The target is a DUF1330 domain-containing protein from Alphaproteobacteria.

Target sequence: MPKGYIIGHLNIQNMEAFRVGYASKVGDLVSEVGGKFLVRGGNVAYREGDKADLDVVAEFPDIGTAEAFLASDSYKAIEPARKENTTGLFKLVEGV

Starting nanobody, numbered sequentially rather than by an antibody scheme: QVQLQESGGGLVQPGGSLRLSCAASGSISSTSYMGWYRQAPGKQREPVAISDILGKTNYAEPVKGRFTISRDNAQNKVYLQMNSLKPEDTAVYYCWLFDFWTMEESWGQGTQVTVSS

A model of the two together, with the target as the first chain:
Amino acid sequence: MPKGYIIGHLNIQNMEAFRVGYASKVGDLVSEVGGKFLVRGGNVAYREGDKADLDVVAEFPDIGTAEAFLASDSYKAIEPARKENTTGLFKLVEGV
Amino acid sequence: QVQLQESGGGLVQPGGSLRLSCAASGSISSTSYMGWYRQAPGKQREPVAISDILGKTNYAEPVKGRFTISRDNAQNKVYLQMNSLKPEDTAVYYCWLFDFWTMEESWGQGTQVTVSS
């Protein structure tokens, strides 16, 4: 089955609020549903276009699992800390 | 474990300049953010300037155009050039590092900056 990918390119407006309310918590939630981070703040070796403060890629077993994760009560509880304290791109994409 | 040591604080008159330096012992990963926070007496600690390993920077509004953060990744150092200092900039300044991969945070002991006539 094709994997599901959450891909983020975020500019962080309030680092402490984002870190404490979202970044420190989301890793466990992703792991609980069988997901894992492939990229989380790694070095950018080449860039075209706009910069971002944080690049993330989280991989899920399939896109349906990723959709259920984003809709879950557990994720909804921490989602405001991301939305209120960052700007940029955040999307769910099906892999090959 | 990363340890951070600040230097460069002191007493300066309004309109003056100071350059803070922070040396990190240990390896700084590509997932680390480094920066400066400050805490004035009776106030909450607040971010001042933050830089990622590629040099992208964010500044608090009160210091934009006056303060400049820079990193020397080869020497594991971060600097804060503070120009046009105001009495409102008086605070203890803390070097800060956060690693997004390990979720580990490190703080320096702080260096006092006092802006007074």
């Amino acid at each position: 089955m094709p994997k599901g990918y959450i891909i983020g390119h975020l500019n962080i407006q309030n680092m402490e609020a984002f870190r404490v309310g979202y970044a420190s918590k989301v890793g466990d939630l992703v792991s609980e549903v069988g997901g894992k981070f492939l990229v989380r703040g790694g070095n950018v070796a080449y860039r075209e276009g706009d910069k971002a403060d944080l690049d993330v890629v989280a991989e899920f077993p399939d896109i349906g699992t990723a959709e259920a994760f984003l809709a879950s009560d557990s994720y909804k509880a921490i989602e405001p800390a991301r939305k209120e304290n960052t700007t940029g791109l955040f999307k769910l994409v099906e892999g090959v | 474990q990363v340890q951070l040591q600040e230097s460069g604080g002191g007493l300066v008159q309004p309109g003056g300049s100071l350059r803070l330096s922070c040396a990190a012992s240990g390896s700084i990963s590509s997932t680390s953010y480094m920066g400066w926070y400050r805490q004035a007496p009776g106030k909450q600690r607040e971010p001042v300037a933050i830089s990622d390993i590629l040099g992208k920077t964010n500044y608090a509004e009160p210091v934009k155009g006056r303060f400049t953060i820079s990193r020397d990744n080869a020497q594991n150092k971060v600097y804060l050039q503070m120009n046009s200092l105001k009495p409102e900039d008086t605070a203890v300044y803390y070097c800060w590092l956060f690693d997004f991969w390990t979720m580990e945070e490190s703080w320096g002991q702080g260096t006092q900056v006092t802006v007074s006539s």

All structures and outcomes described here are a structural model's predictions, plausible but untested by experiment.

The first trial makes L54F/M103W, in the binder's CDR2 and CDR3, and the variant is predicted to bind less tightly than the starting design, our baseline. Both changes add aromatic bulk, but neither molecule docks convincingly, so there are no contacts to explain the loss.

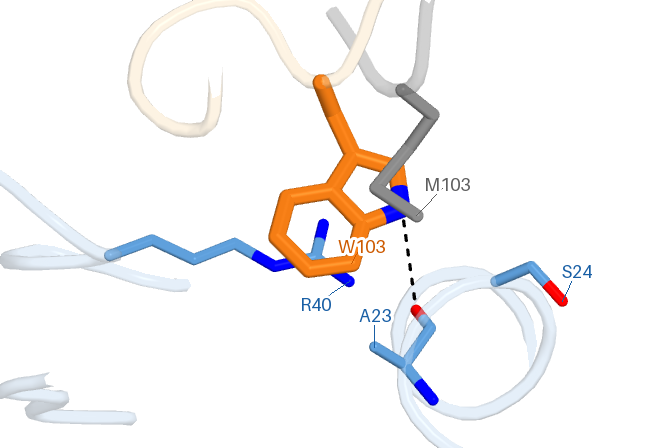
M103W near target A23, S24 and R40, with the old side chain gray, the new one orange and target residues blue. Only one of the repeated predictions is pictured each time, with dashes for its possible hydrogen bonds; the description keeps to bonds found in a majority of the models.

Between the baseline and N58D, in CDR2, neither is predicted to be the better binder. Trading an amide for a carboxylate leaves the binding mode unresolved, and N58 stays.

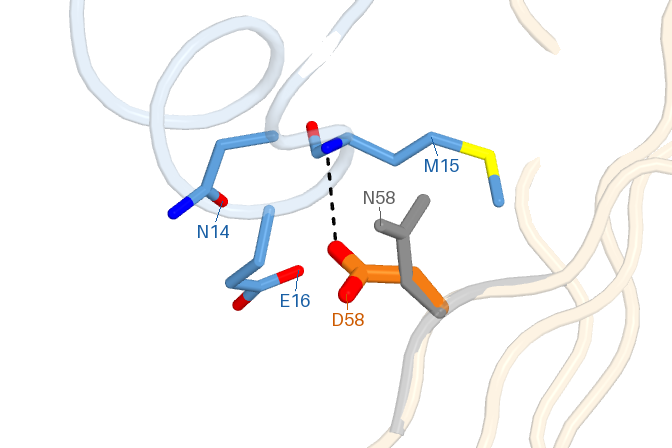
N58D near target N14, M15 and E16, with the old binder laid onto the new pose.

With S30E in CDR1, modelled binding appears essentially unaffected. The glutamate can be placed against target N43, but that contact brings no evident advantage, and the baseline stands.

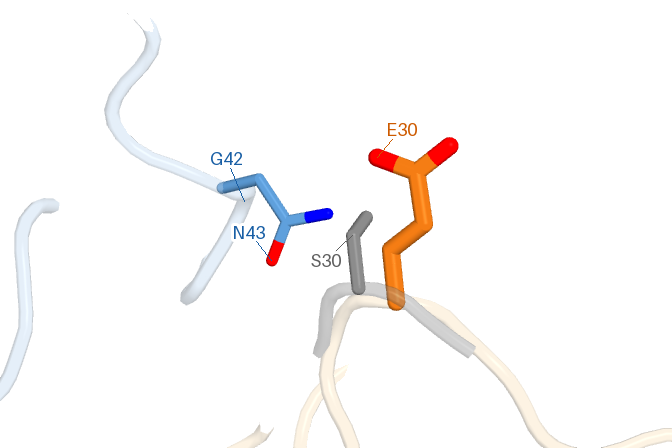
S30E with target G42 and N43.

The predicted grip of K56S, in CDR2, neither tightens nor loosens. The serine hydrogen-bonds to target D53, though without a reliable baseline pose we cannot say what the lysine was doing. K56 is retained.

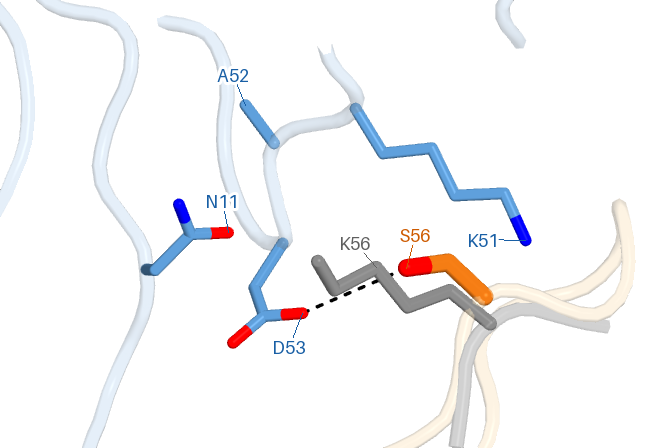
K56S with target N11, K51, A52 and D53.

Following D52N/N58Q, both in CDR2, the nanobody is expected to bind more tightly, and it now has a defined pose. N52 only grazes target D53, while Q58 hydrogen-bonds to the backbone of target I12 and M15 and lies against N14 and M15. Glutamine's extra reach may matter, as may removing a negative charge beside target D53; the trial cannot separate them. The pair becomes the baseline.

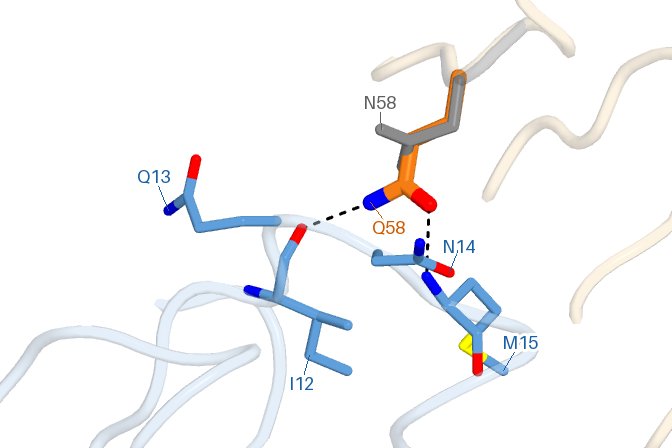
N58Q near target I12 through M15, with the old binder laid onto the new pose.

Comparing S30D/T31V with the baseline, the predictions favor the baseline. There, these CDR1 residues rest on target N43 and G41 respectively, whereas the variant no longer settles into a dependable pose. Both changes remove a hydroxyl, and either could be responsible.

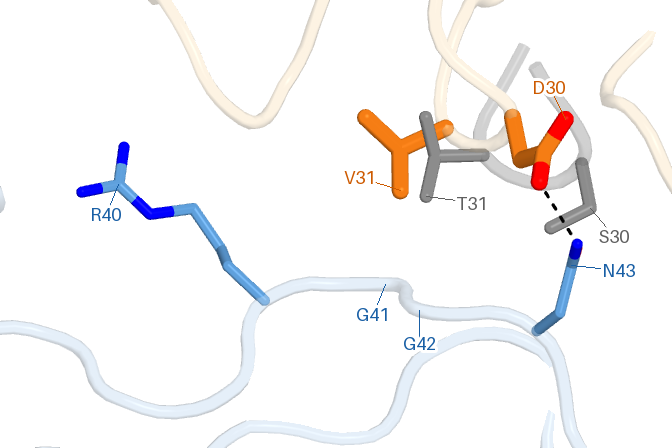
S30D/T31V with target R40 through N43.

In the presence of L54D, predicted binding is enhanced. The leucine merely brushes target R47, but the aspartate forms a salt bridge with target K51. An acid probably suits these basic surroundings better than a hydrophobic side chain with little to cover, and the change is kept.

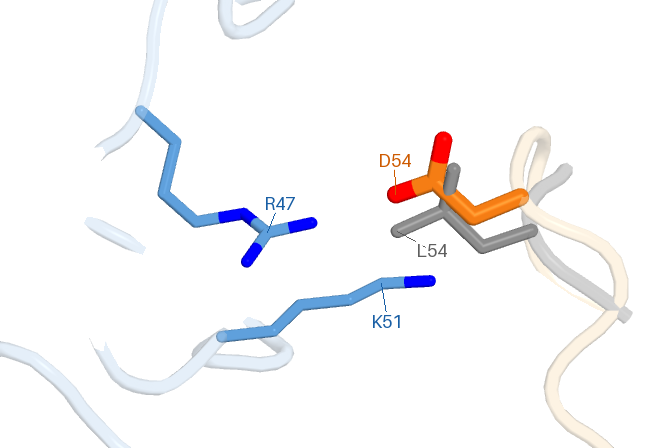
L54D with target R47 and K51.

With W101P in CDR3, the computed grip tightens greatly. The tryptophan spreads over target F37, L38, V39 and R40; proline gives that up, sits against G41 and preserves the backbone hydrogen bond to R40. Binder W96 also gains contact with target M15. Proline may stiffen the loop in a useful shape, or losing the bulky ring may let the binder seat better. P101 joins the baseline.

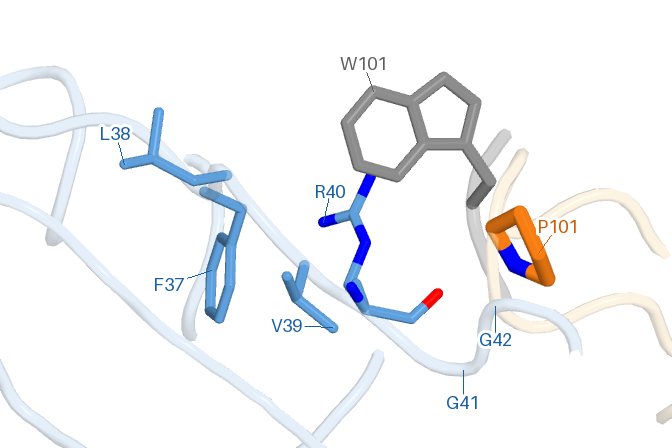
W101P with target F37 through G42.

After Q58E, the binder is predicted to hold the target less tightly. Glutamate keeps the hydrogen bond to the target's M15 backbone but loses the one to I12, plausibly because it lacks the amide's donor. Binder K56 picks up the I12 backbone instead, while binder P47 loses contact with target E16. Q58 stays.

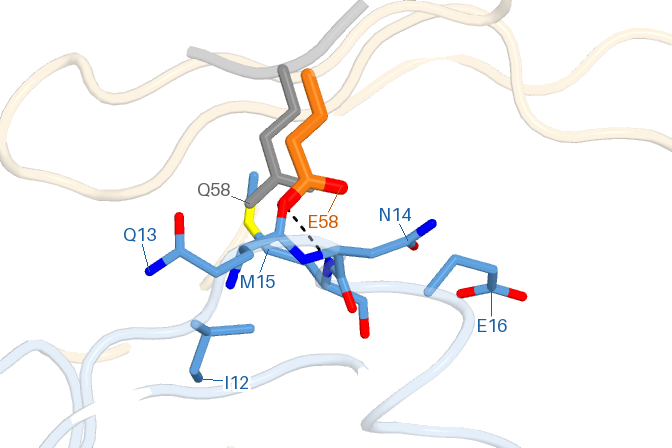
Q58E with target I12 through E16.

Of I50Y/F100L and the baseline, the better predicted binder is the baseline, by a wide margin. F100, in CDR3, nestles among target I12, M15, F18 and L54 and makes a backbone hydrogen bond to R40; leucine manages only glancing contacts. Position 50, in CDR2, still meets target M15, but binder W96 no longer does. An underfilled hydrophobic patch is a likely cause, although the tyrosine may contribute.

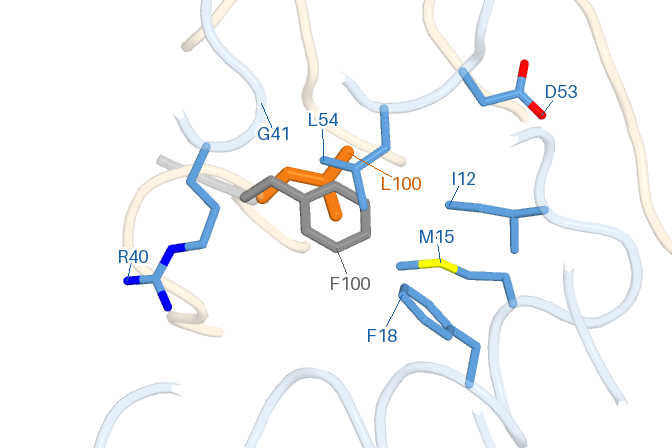
F100L with target I12, M15, F18, R40 and L54.

With S30T/Y33R in CDR1, modelled binding appears diminished. The threonine loses serine's hydrogen bond to target N43. The arginine reaches the backbone of target D53 but abandons tyrosine's packing against M15, and binder W96 and F98 lose that methionine too. One new polar contact probably cannot repay all this, and the pair is dropped.

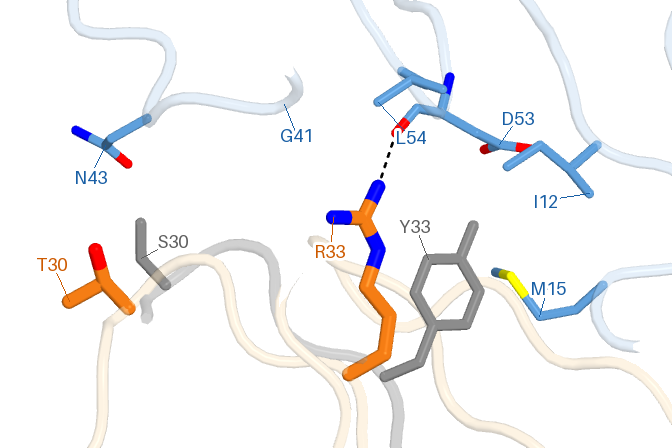
S30T/Y33R with target M15, N43 and D53.

The predicted grip of the S30T/M103Y variant loosens sharply. This time threonine keeps the bond to target N43. In CDR3, M103 lies on target A23 and R40, whereas tyrosine leaves R40 for R19, A23 and S24, adding hydrogen bonds to the target's backbone. Binder W96 again loses target M15, so the larger ring may displace the loop, though its effect is not isolated. Neither change is kept.

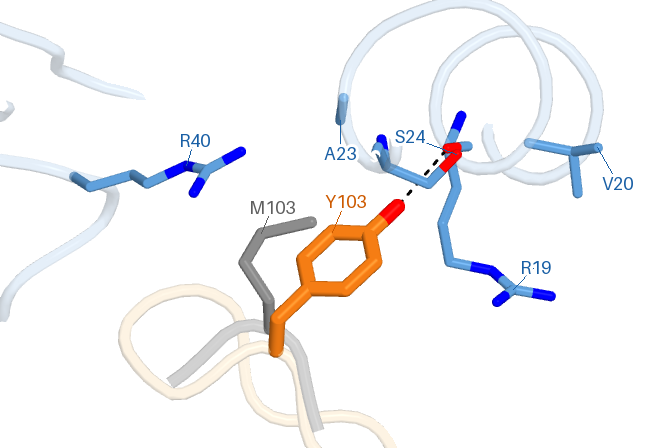
M103Y with target R19, A23, S24 and R40.

Following I50Y/D54F, the nanobody is expected to bind far less tightly than the baseline. Y50 still contacts target M15 and adds a hydrogen bond to E16, but F54 forfeits the salt bridge to target K51 and only skims R47. The lost charge pair is the obvious suspect, yet I50Y has now featured in two large losses and cannot be cleared.

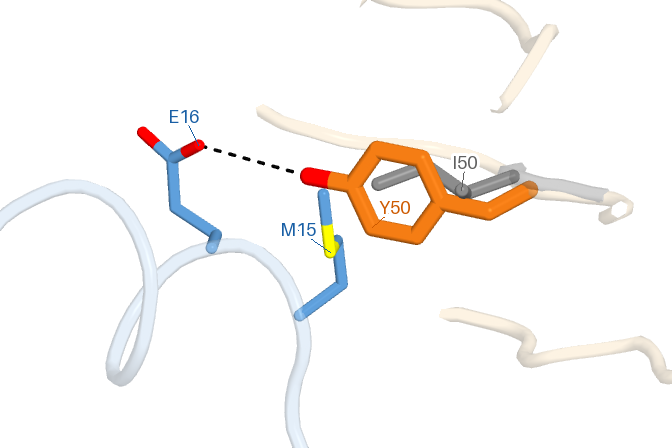
I50Y with target M15 and E16.

Between Y33R/I50T and the baseline, the model strongly prefers the baseline. Arginine does lie against target M15 here, as tyrosine did, but threonine hardly reaches it where isoleucine made firm contact. Together, the changes presumably leave the methionine with a poorer, more polar cover.

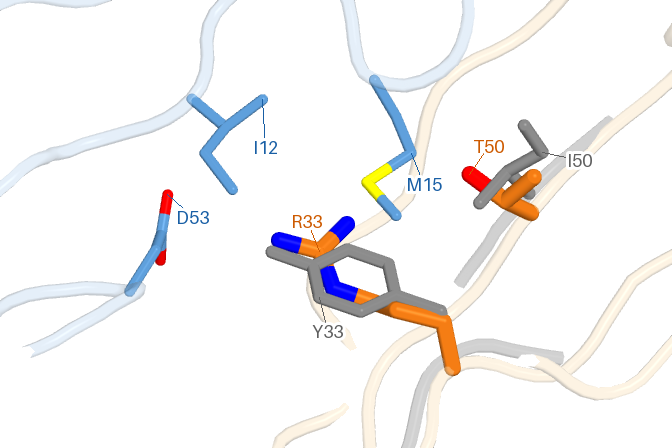
Y33R/I50T with target I12, M15 and D53.

In the presence of T31S/I53Y, computed binding improves. Serine retains threonine's hydrogen bond to the backbone of target G41 and now also nestles against it, perhaps because losing a methyl allows a closer approach. Position 53, in CDR2, makes no lasting target contact before or after, so any contribution from it is unexplained. Both changes enter the baseline.

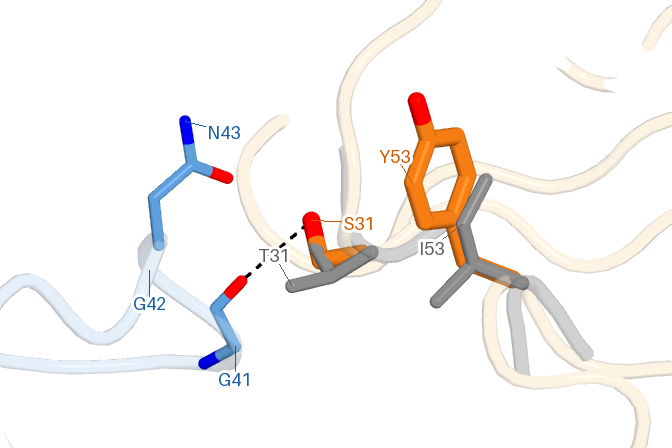
T31S/I53Y with target G41, G42 and N43.

With Y33F/K56H, the modelled grip loosens. Phenylalanine still covers target M15, but histidine trades lysine's salt bridge with target D53 for contact with K51, and binder E105 gains packing against target R19. Losing the salt bridge to a mostly neutral side chain seems the likelier cost, although the missing tyrosine hydroxyl could matter too. The baseline stands.

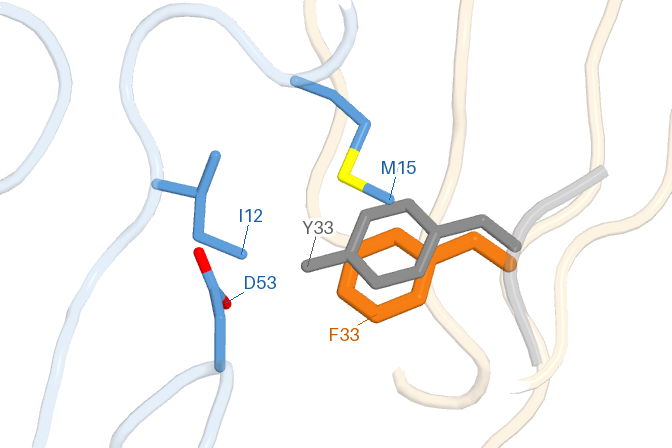
Y33F with target I12, M15 and D53.

After S30K/F98Q, the binder is predicted to bind much less tightly. Lysine touches target N43 without serine's hydrogen bond. In CDR3, F98 lies across target M15 and R19, whereas glutamine hydrogen-bonds to R19 and leaves M15. Nearby contacts reshuffle, with binder Y37 losing its packing against target E16 and binder K56 replacing Q58 at the target's I12 backbone. The aromatic ring may help organize this region, but the two changes cannot be disentangled, and both are dropped.

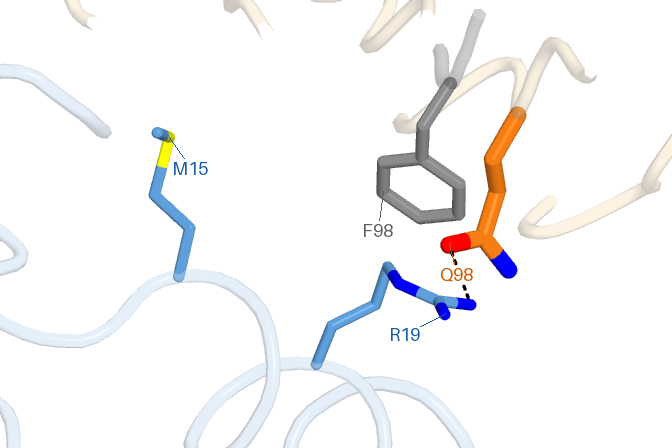
F98Q with target M15 and R19.

The best design overall carries T31S/D52N/I53Y/L54D/N58Q/W101P. It has a confidently modelled interface and is predicted to bind far better than the start.

Final sequence: QVQLQESGGGLVQPGGSLRLSCAASGSISSSSYMGWYRQAPGKQREPVAISNYDGKTQYAEPVKGRFTISRDNAQNKVYLQMNSLKPEDTAVYYCWLFDFPTMEESWGQGTQVTVSS

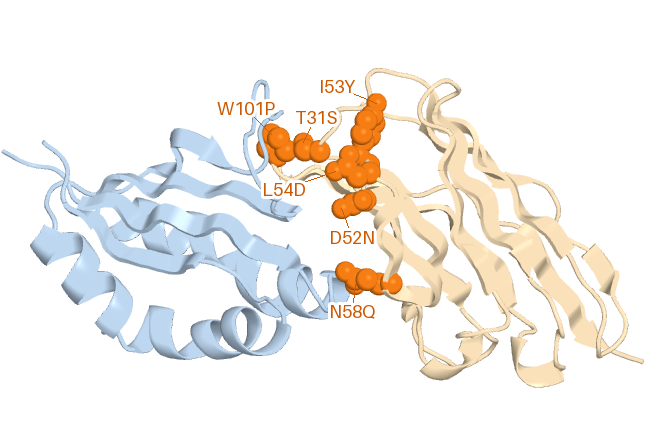
The whole final complex, with the target pale blue, the binder pale orange and side chains that differ from the start as orange spheres.

What the predictions favor is a hydrophobic enclosure around target M15, built from binder Y33, I50, W96, F98 and F100, with F100 extending onto target I12, F18 and L54. Beside it, they prefer glutamine to glutamate at binder position 58, where the amide bonds to the target's backbone. Along target R40 to N43 they favor compact binder residues: proline at 101, a large gain on its own, and serines at 30 and 31, with M103 lying between target A23 and R40.

Around this core, the favored design matches charges, pairing binder D54 with target K51, binder K56 with target D53, and binder E105 with target R19; only the first is supported by a gain from a single change. The binder's framework residues Y37 and P47 also meet target E16, though neither is varied.

The predictions argue against smaller or more polar side chains around target M15, tyrosine at binder position 50 or 103, and giving up the salt bridges, with the caution that this evidence comes from paired changes. Variants that gain a hydrogen bond while losing packing against target M15 repeatedly come out worse in the model.